# Fitting a nanobody to an anti-anti-sigma factor

One lysine stood out on our target, an anti-anti-sigma factor from Vibrionaceae. It was the only charged residue in a helical patch of otherwise hydrophobic and neutral polar side chains.

The target sequence was: MDCLLGESLEISTVMDAKIQYAEWLKQSSLLRVNASQVSKVDTAGVQLLASLFVSAKQLNVAIELSESSAVLTEAFVTLGLTSVFNDETDG

The binder, a nanobody of 116 residues, began as: EVQLQASGGGLVQAGGSLRLSCAASRSLSSLLRLGWYRQAPGKQRELVASINYGGPTNYPDSVKGRFAISRDNAENTVYLQMNSLKPEDTAVYYCNTLDFGFEDFWGQGTQVTVSS

Predicted structure:
């Protein structure tokens, strides 16, 4: 299932994002998250996105970050979250 | 399903402190995110504090440095310590949790009124 993120992952958008993330988790056993349009982030938004990946793992839903953006990638590194999003360990 | 019981609201003078409590009916370690929201009359509900899975906390700039969220896993209770309160903090405060399916569970609100 292809899941396109909006431009803003920030504290002002986390309520809408969690509704959307809940719907994605119900609909598919595979989520391909596309973050190519993400241009605005803060800690709250990035951590909620990281929580989606944690939740997918707990529910045995396969999840991957198919594309990212420079601003989001820098946020992963700054917050120490790179391993959450770049889990290549299928084996 | 998670049942949440919020308490600790009241009337306080500006500059004062309050501690809100939220008792959960399920282990906090089985929940993805713990949070406090507030809604003032005529305003949209807004996040004021959260603990994400693994421990990281978040605060909007309007309360950062004044409010602190914490949890007691043994008591299944989430707290909001509010210091240096201002009249603009007057609102109904709600605790909220997300489970791993991103389903929301909300407590009943507790009124916080800050007088000058």
């Amino acid at each position: 299932m292809d899941c396109l993120l909006g431009e803003s992952l920030e504290i002002s958008t986390v309520m809408d994002a969690k509704i959307q993330y809940a719907e994605w988790l119900k609909q598919s056993s595979l989520l391909r998250v596309n973050a190519s349009q993400v241009s605005k982030v803060d800690t709250a938004g990035v951590q909620l996105l990281a929580s989606l990946f944690v939740s997918a793992k707990q529910l045995n839903v396969a999840i991957e970050l198919s594309e990212s953006s420079a601003v989001l990638t820098e946020a992963f590194v700054t917050l120490g979250l790179t391993s959450v999003f770049n889990d290549e360990t299928d084996g | 399903e998670v049942q949440l019981q919020a308490s600790g609201g009241g009337l306080v003078q500006a500059g004062g402190s309050l501690r809100l409590s939220c008792a959960a009916s399920r282990s906090l370690s089985s929940l993805l995110r713990l949070g406090w929201y507030r809604q003032a009359p005529g305003k949209q509900r807004e996040l004021v504090a959260s603990i994400n899975y693994g421990g990281p906390t978040n605060y909007p700039d309007s309360v950062k440095g004044r409010f602190a969220i914490s949890r007691d896993n043994a008591e299944n209770t989430v707290y909001l310590q509010m210091n240096s309160l201002k009249p603009e903090d007057t609102a109904v405060y709600y605790c909220n949790t997300l489970d791993f399916g991103f389903e929301d569970f909300w407590g009943q609100g507790t009124q916080v009124t800050v007088s000058s």

Every structure and every change in binding described here was predicted by computation, and none was observed in an experiment. Residues are numbered sequentially along each chain, without an antibody numbering scheme. Each candidate was made from the best design up to that point, which we call the parent sequence.

## 1. Asn52 to Phe

With Asn52 swapped to Phe in the binder's CDR2 loop, the predicted interaction with the target was weakened. A small polar amide had become an aromatic ring, but neither this candidate nor the starting design could be placed reliably on the target, so contacts offered no explanation.

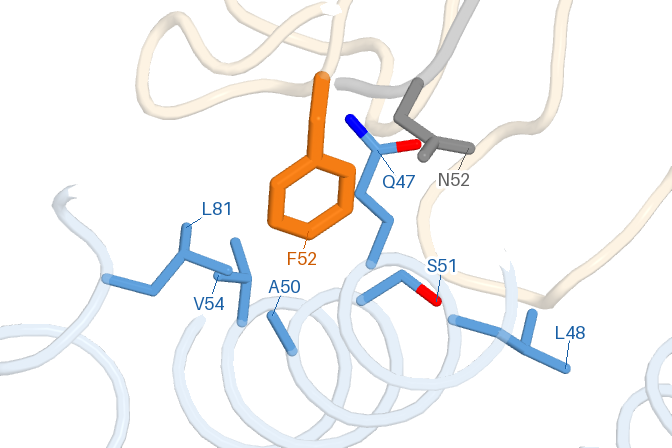
Asn52 to Phe, with the old side chain gray, the new one orange, and target residues including Gln47, Leu48 and Ser51 blue. Here and below, any dashes link polar atoms that lie close in one sampled model; the description keeps to bonds found in a majority of the models.

## 2. Arg33 to Leu, Asn96 to Tyr, Leu98 to Asp

The candidate carrying Arg33 to Leu in CDR1, with Asn96 to Tyr and Leu98 to Asp in CDR3, was a weaker predicted binder than the parent sequence. The swaps removed a positive charge and added a negative one, but without a dependable complex, none could be singled out. All were dropped.

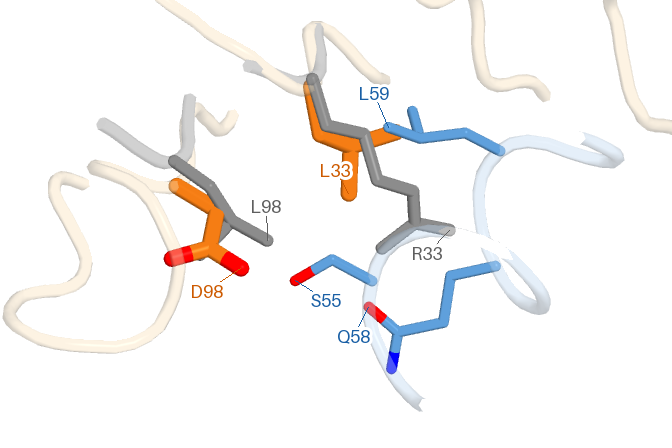
Arg33 to Leu and Leu98 to Asp near target Ser55, Gln58 and Leu59, with the old binder laid onto the new pose.

## 3. Leu98 to Trp

Relative to the parent sequence, Leu98 to Trp made the nanobody a poorer predicted binder. The larger side chain in CDR3 left the binding position just as uncertain, and the starting design remained the parent sequence.

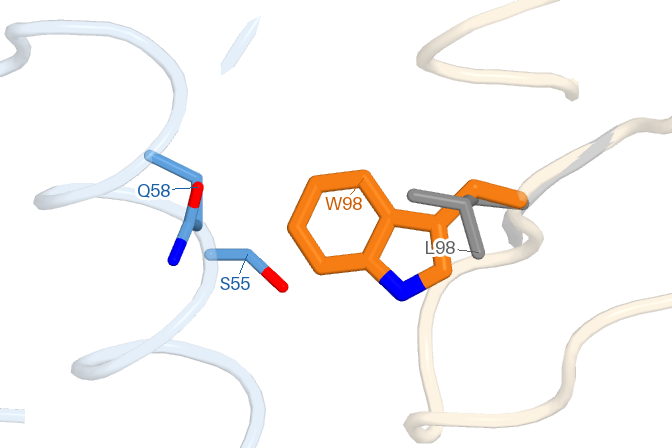
Leu98 to Trp near target Ser55 and Gln58, with the old binder superimposed on the new pose.

## 4. Asn52 to Phe, Leu98 to Trp, Asp104 to Glu

In the candidate combining Asn52 to Phe, Leu98 to Trp and Asp104 to Glu, the modelled interaction was strengthened. Now a definite interface appeared. The binder's Phe52 rested against target Ser51, and Trp98 lay against target Lys18 and Leu48. Glu104, also in CDR3, touched that same lysine and formed a salt bridge with it.

Notice that each aromatic swap had lost ground alone. Perhaps the longer reach of glutamate made the difference, or perhaps the swaps needed one another; Asp104 to Glu was never tried by itself. All three were carried forward.

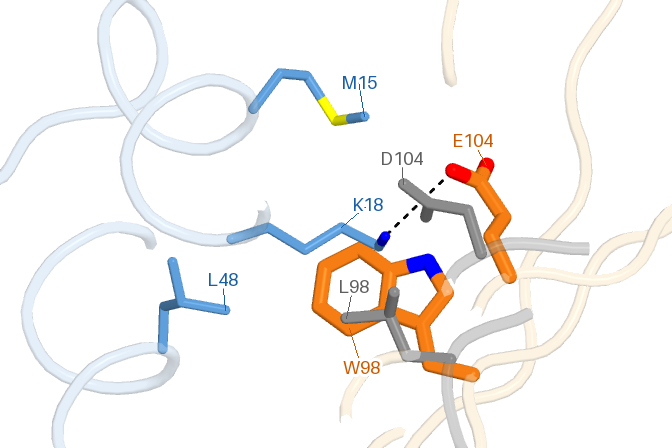
Leu98 to Trp and Asp104 to Glu beside target Met15, Lys18 and Leu48.

## 5. Gly55 to Leu

The Gly55 to Leu candidate was predicted to be a far stronger binder than the parent sequence. This CDR2 glycine had made no lasting contact, whereas leucine settled against target Ala50 and Ser51. Elsewhere, the binder's Leu32 gained contact with target Val54, and its Pro56 gained a backbone hydrogen bond to target Gln47.

Small residues on a helix leave room for a partner's side chain, and leucine plausibly filled that space. It joined the parent sequence.

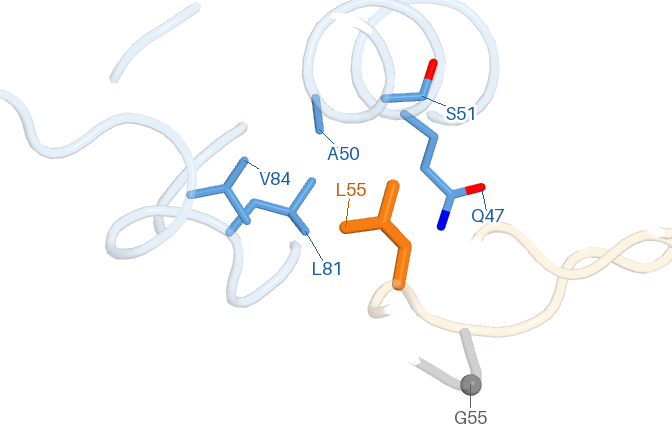
Gly55 to Leu near target Gln47, Ala50, Ser51, Leu81 and Val84, with the old binder laid onto the new pose.

## 6. Leu55 to Met, Phe100 to Asn, Phe102 to Leu

Together, Leu55 to Met, Phe100 to Asn and Phe102 to Leu made a far poorer predicted binder than the parent sequence, and were discarded. Consider what had been there. Besides Leu55's contacts, Phe100 in CDR3 had covered target Ser55, Gln58 and Leu59, with a backbone hydrogen bond to that serine. The binder's Phe102 had nestled among target Lys18, Tyr21, Ala22, Leu25, Ser51, Leu52 and Ser55, with a backbone hydrogen bond to the lysine.

Afterward, no reliable complex remained. Losing the rings was a likely cause, though the three swaps could not be separated.

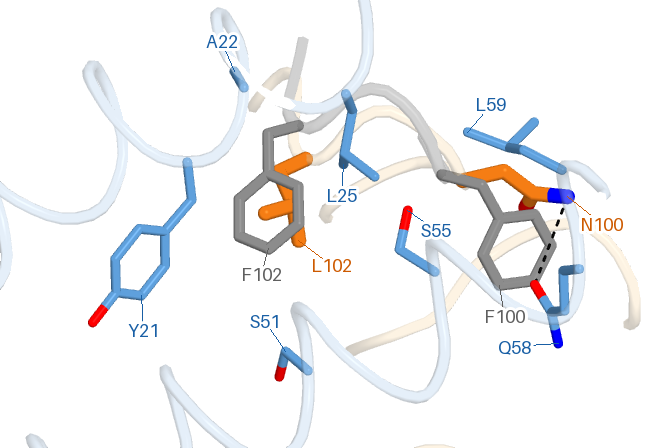
Phe102 to Leu and Phe100 to Asn among target residues including Tyr21, Leu25, Ser55 and Leu59.

## 7. Gly101 to Thr

In the Gly101 to Thr candidate, the computed interaction was essentially preserved. Sitting between the CDR3 phenylalanines, glycine had only grazed target Ala22 and Leu59. Threonine made fuller contact with that leucine, yet brought no clear benefit, so the parent sequence kept glycine.

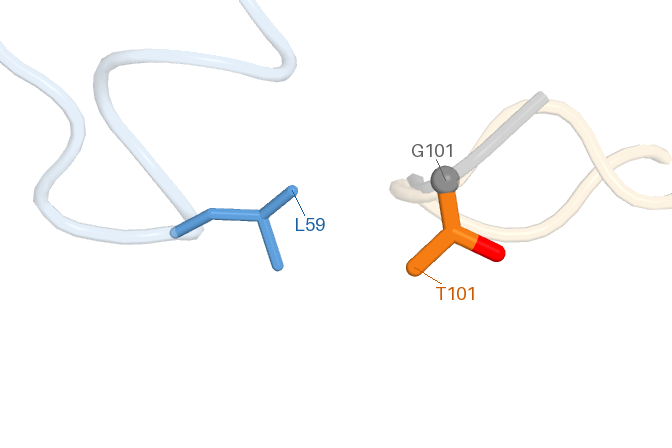
Gly101 to Thr beside target Leu59.

## 8. Gly101 to Pro

The Gly101 to Pro candidate was a far weaker predicted binder than the parent sequence. Glycine had little contact to lose, yet the whole nanobody's placement became uncertain. Since threonine had fitted, simply adding a side chain was probably not the problem. Proline restricts the backbone and lacks an amide hydrogen, so it may have distorted the loop. Glycine stayed.

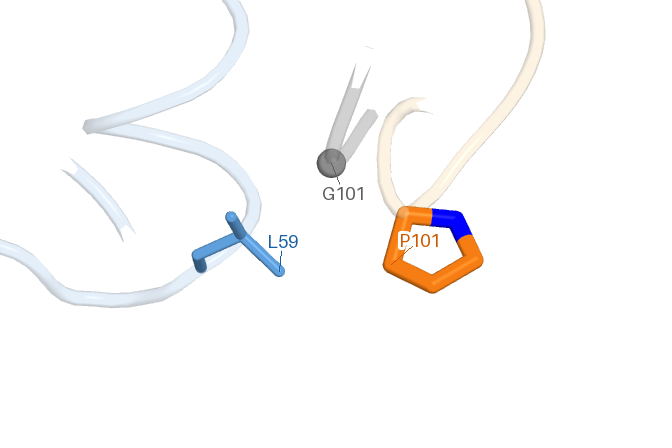
Gly101 to Pro beside target Leu59.

## 9. Asn58 to Trp

Relative to the parent sequence, Asn58 to Trp in CDR2 made the nanobody a better predicted binder. Asparagine had formed a hydrogen bond with target Gln47. Tryptophan gave that up and spread across target Ile11, Thr43 and Ala44. Meanwhile, the binder's Leu32 reached target Ser55, and its Phe52 reached target Gln47.

Covering this largely nonpolar patch was apparently worth more than a hydrogen bond that water could also supply. Trp58 was carried forward.

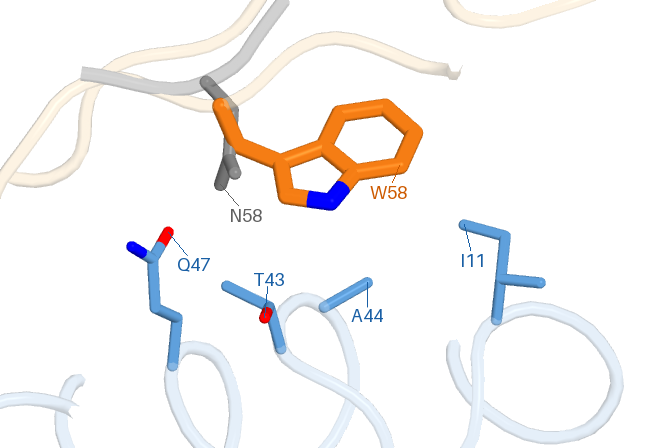
Asn58 to Trp with target Ile11, Thr43, Ala44 and Gln47.

## 10. Phe52 to Asn, Phe100 to Leu, Phe102 to Leu

With Phe52 to Asn, Phe100 to Leu and Phe102 to Leu, the predicted interaction was greatly weakened. In the parent sequence, Phe52 had lain against target Gln47, Leu48 and Ser51, while the CDR3 rings flanked target Ser55. The candidate had no trustworthy binding position and was set aside.

Leucine kept the CDR3 positions hydrophobic, so ring size and shape may have mattered, but the simultaneous loss of Phe52 left that open.

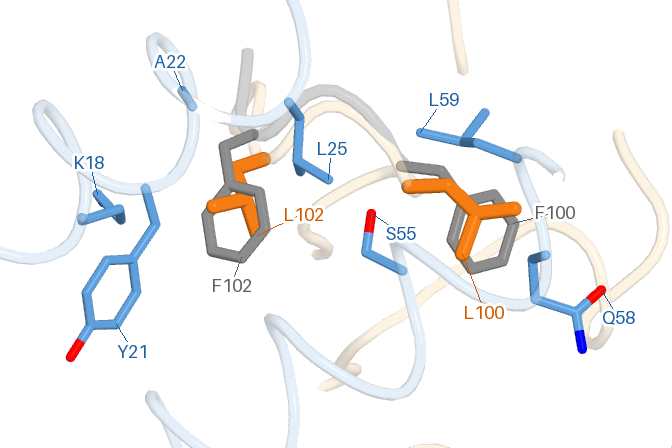
Phe102 to Leu and Phe100 to Leu among target residues including Lys18, Tyr21, Ser55 and Leu59.

## 11. Trp58 to Met

The Trp58 to Met candidate was expected to bind more weakly than the parent sequence. Methionine held on to target Thr43 but lost Ile11 and Ala44. The binder's Leu32 also let go of target Ser55, and target Leu48 traded contact with the binder's Phe52 for its Phe102. A slender, flexible chain seemed unable to replace a broad ring, and tryptophan was retained.

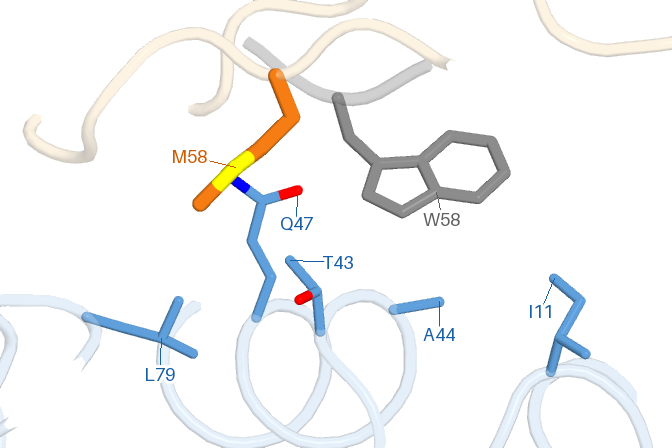
Trp58 to Met with target Ile11, Thr43, Ala44, Gln47 and Leu79.

## 12. Trp98 to Leu

Compared with the parent sequence, Trp98 to Leu made the nanobody a far poorer predicted binder. Leucine still touched target Lys18 but no longer reached target Leu48, which the binder's Phe102 picked up. The lysine lost its backbone hydrogen bond with Phe102 and its packing with the binder's Glu104, and now sat near the binder's Arg33, another positive charge.

So tryptophan, unhelpful alone in the starting design, appeared to organize this interface around the lysine. It was kept.

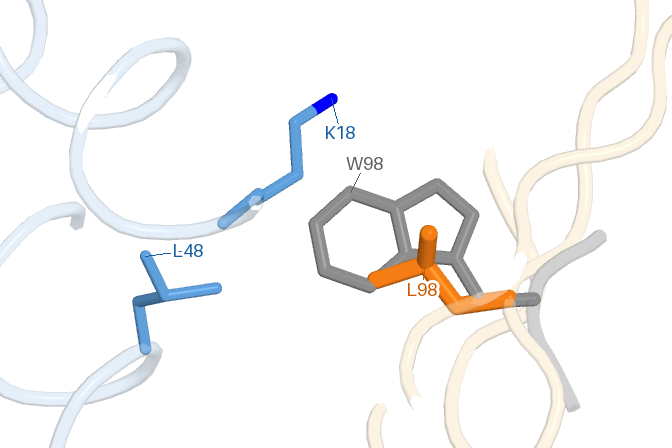
Trp98 to Leu beside target Lys18 and Leu48.

## 13. Arg33 to Tyr, Tyr53 to Pro, Gly101 to Thr

In the candidate with Arg33 to Tyr, Tyr53 to Pro and Gly101 to Thr, the modelled interaction was sharply weakened. Arg33 had made no persistent contact, Tyr53 in CDR2 had leaned on target Val54, and Gly101 had only brushed the surface. After the swaps, the complex could not be modelled with confidence.

Threonine had been tolerated in an earlier parent sequence, so suspicion fell on the other swaps, perhaps a proline straining CDR2. None was adopted.

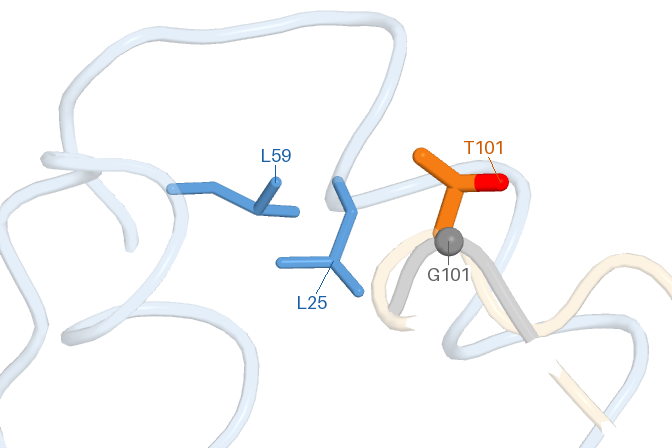
Gly101 to Thr near target Leu25 and Leu59.

## 14. Leu34 to Ile, Trp58 to Leu, Glu104 to Asp

The candidate bearing Leu34 to Ile, Trp58 to Leu and Glu104 to Asp was a weaker predicted binder than the parent sequence. Position 34 in CDR1 had no stable target contact either way. The binder's Leu58 touched target Thr43 and Gln47 but gave up Ile11 and Ala44. Its Asp104 formed a salt bridge with target Lys18, where glutamate had by now shown only packing.

Lost coverage at position 58 may have outweighed that bridge, though the effects were entangled. The parent sequence stood.

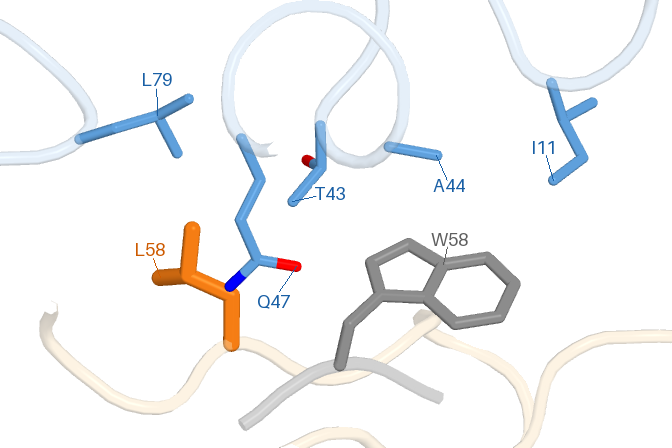
Trp58 to Leu with target Ile11, Thr43, Ala44, Gln47 and Leu79.

## 15. Trp58 to Phe

Relative to the parent sequence, Trp58 to Phe gave a poorer computed binder. Phenylalanine kept only target Thr43, although the binder's Phe102 gained target Leu48. Being aromatic was apparently not enough: like methionine and leucine, the single ring missed target Ile11 and Ala44. Tryptophan remained.

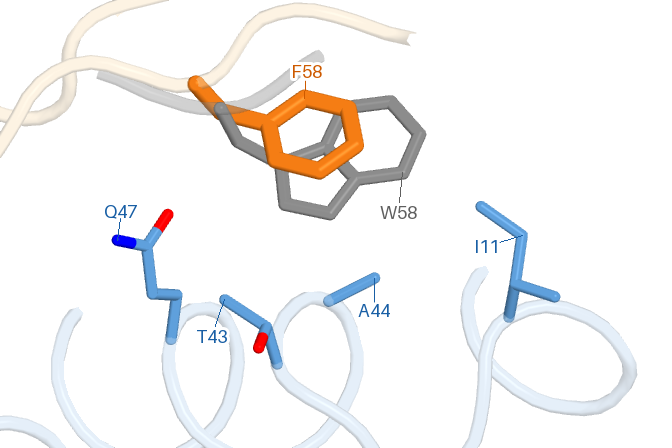
Trp58 to Phe with target Ile11, Thr43, Ala44 and Gln47.

## 16. Glu104 to Arg

In the Glu104 to Arg candidate, the predicted interaction was weakened. Glutamate had rested against target Lys18, whereas arginine brought its own positive charge close to that lysine. Repulsion was the natural inference, and the swap was not kept.

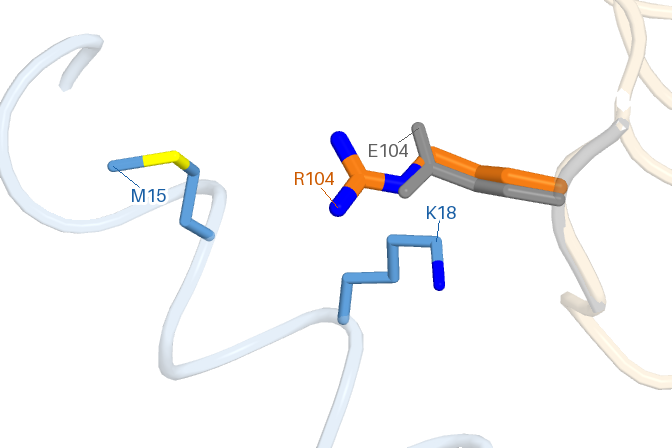
Glu104 to Arg near target Met15 and Lys18.

## What this target wanted from a binder

The best design overall was candidate 9, carrying Asn52 to Phe, Gly55 to Leu, Asn58 to Trp, Leu98 to Trp and Asp104 to Glu. It was predicted to bind far better than the start, through a confidently modelled interface.

Its sequence was: EVQLQASGGGLVQAGGSLRLSCAASRSLSSLLRLGWYRQAPGKQRELVASIFYGLPTWYPDSVKGRFAISRDNAENTVYLQMNSLKPEDTAVYYCNTWDFGFEEFWGQGTQVTVSS

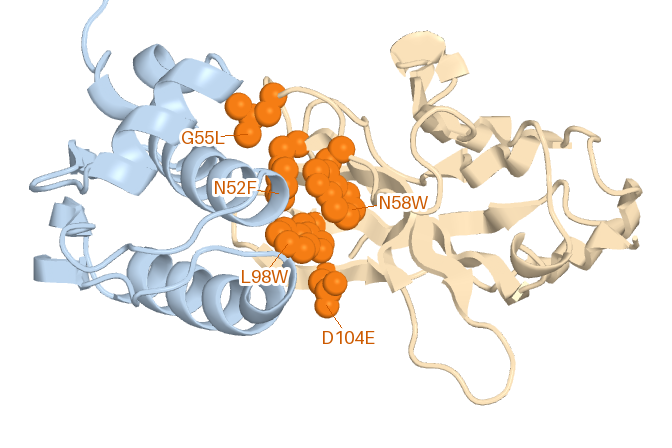
The whole final complex, with the target pale blue, the binder pale orange, and side chains that differ from the start as orange spheres.

The predictions favored large hydrophobic side chains spread across the target's helices. In CDR2, the clearest cases were leucine at 55, over target Ala50, Ser51 and Val54, and tryptophan at 58, spanning target Ile11, Thr43 and Ala44. In CDR3, they favored tryptophan at 98, against target Lys18 and Leu48, with an acidic residue at 104 beside the lysine. The binder's Phe52, Phe100 and Phe102 also carried the interface, though their value was supported only by combined swaps, and its Leu32 and Tyr53 added contact around target Val54.

Once this interface had formed, the predictions went against smaller side chains at binder positions 58 and 98, replacing the phenylalanines together, proline at 101, and a positive charge at 104, facing the lysine with which we began.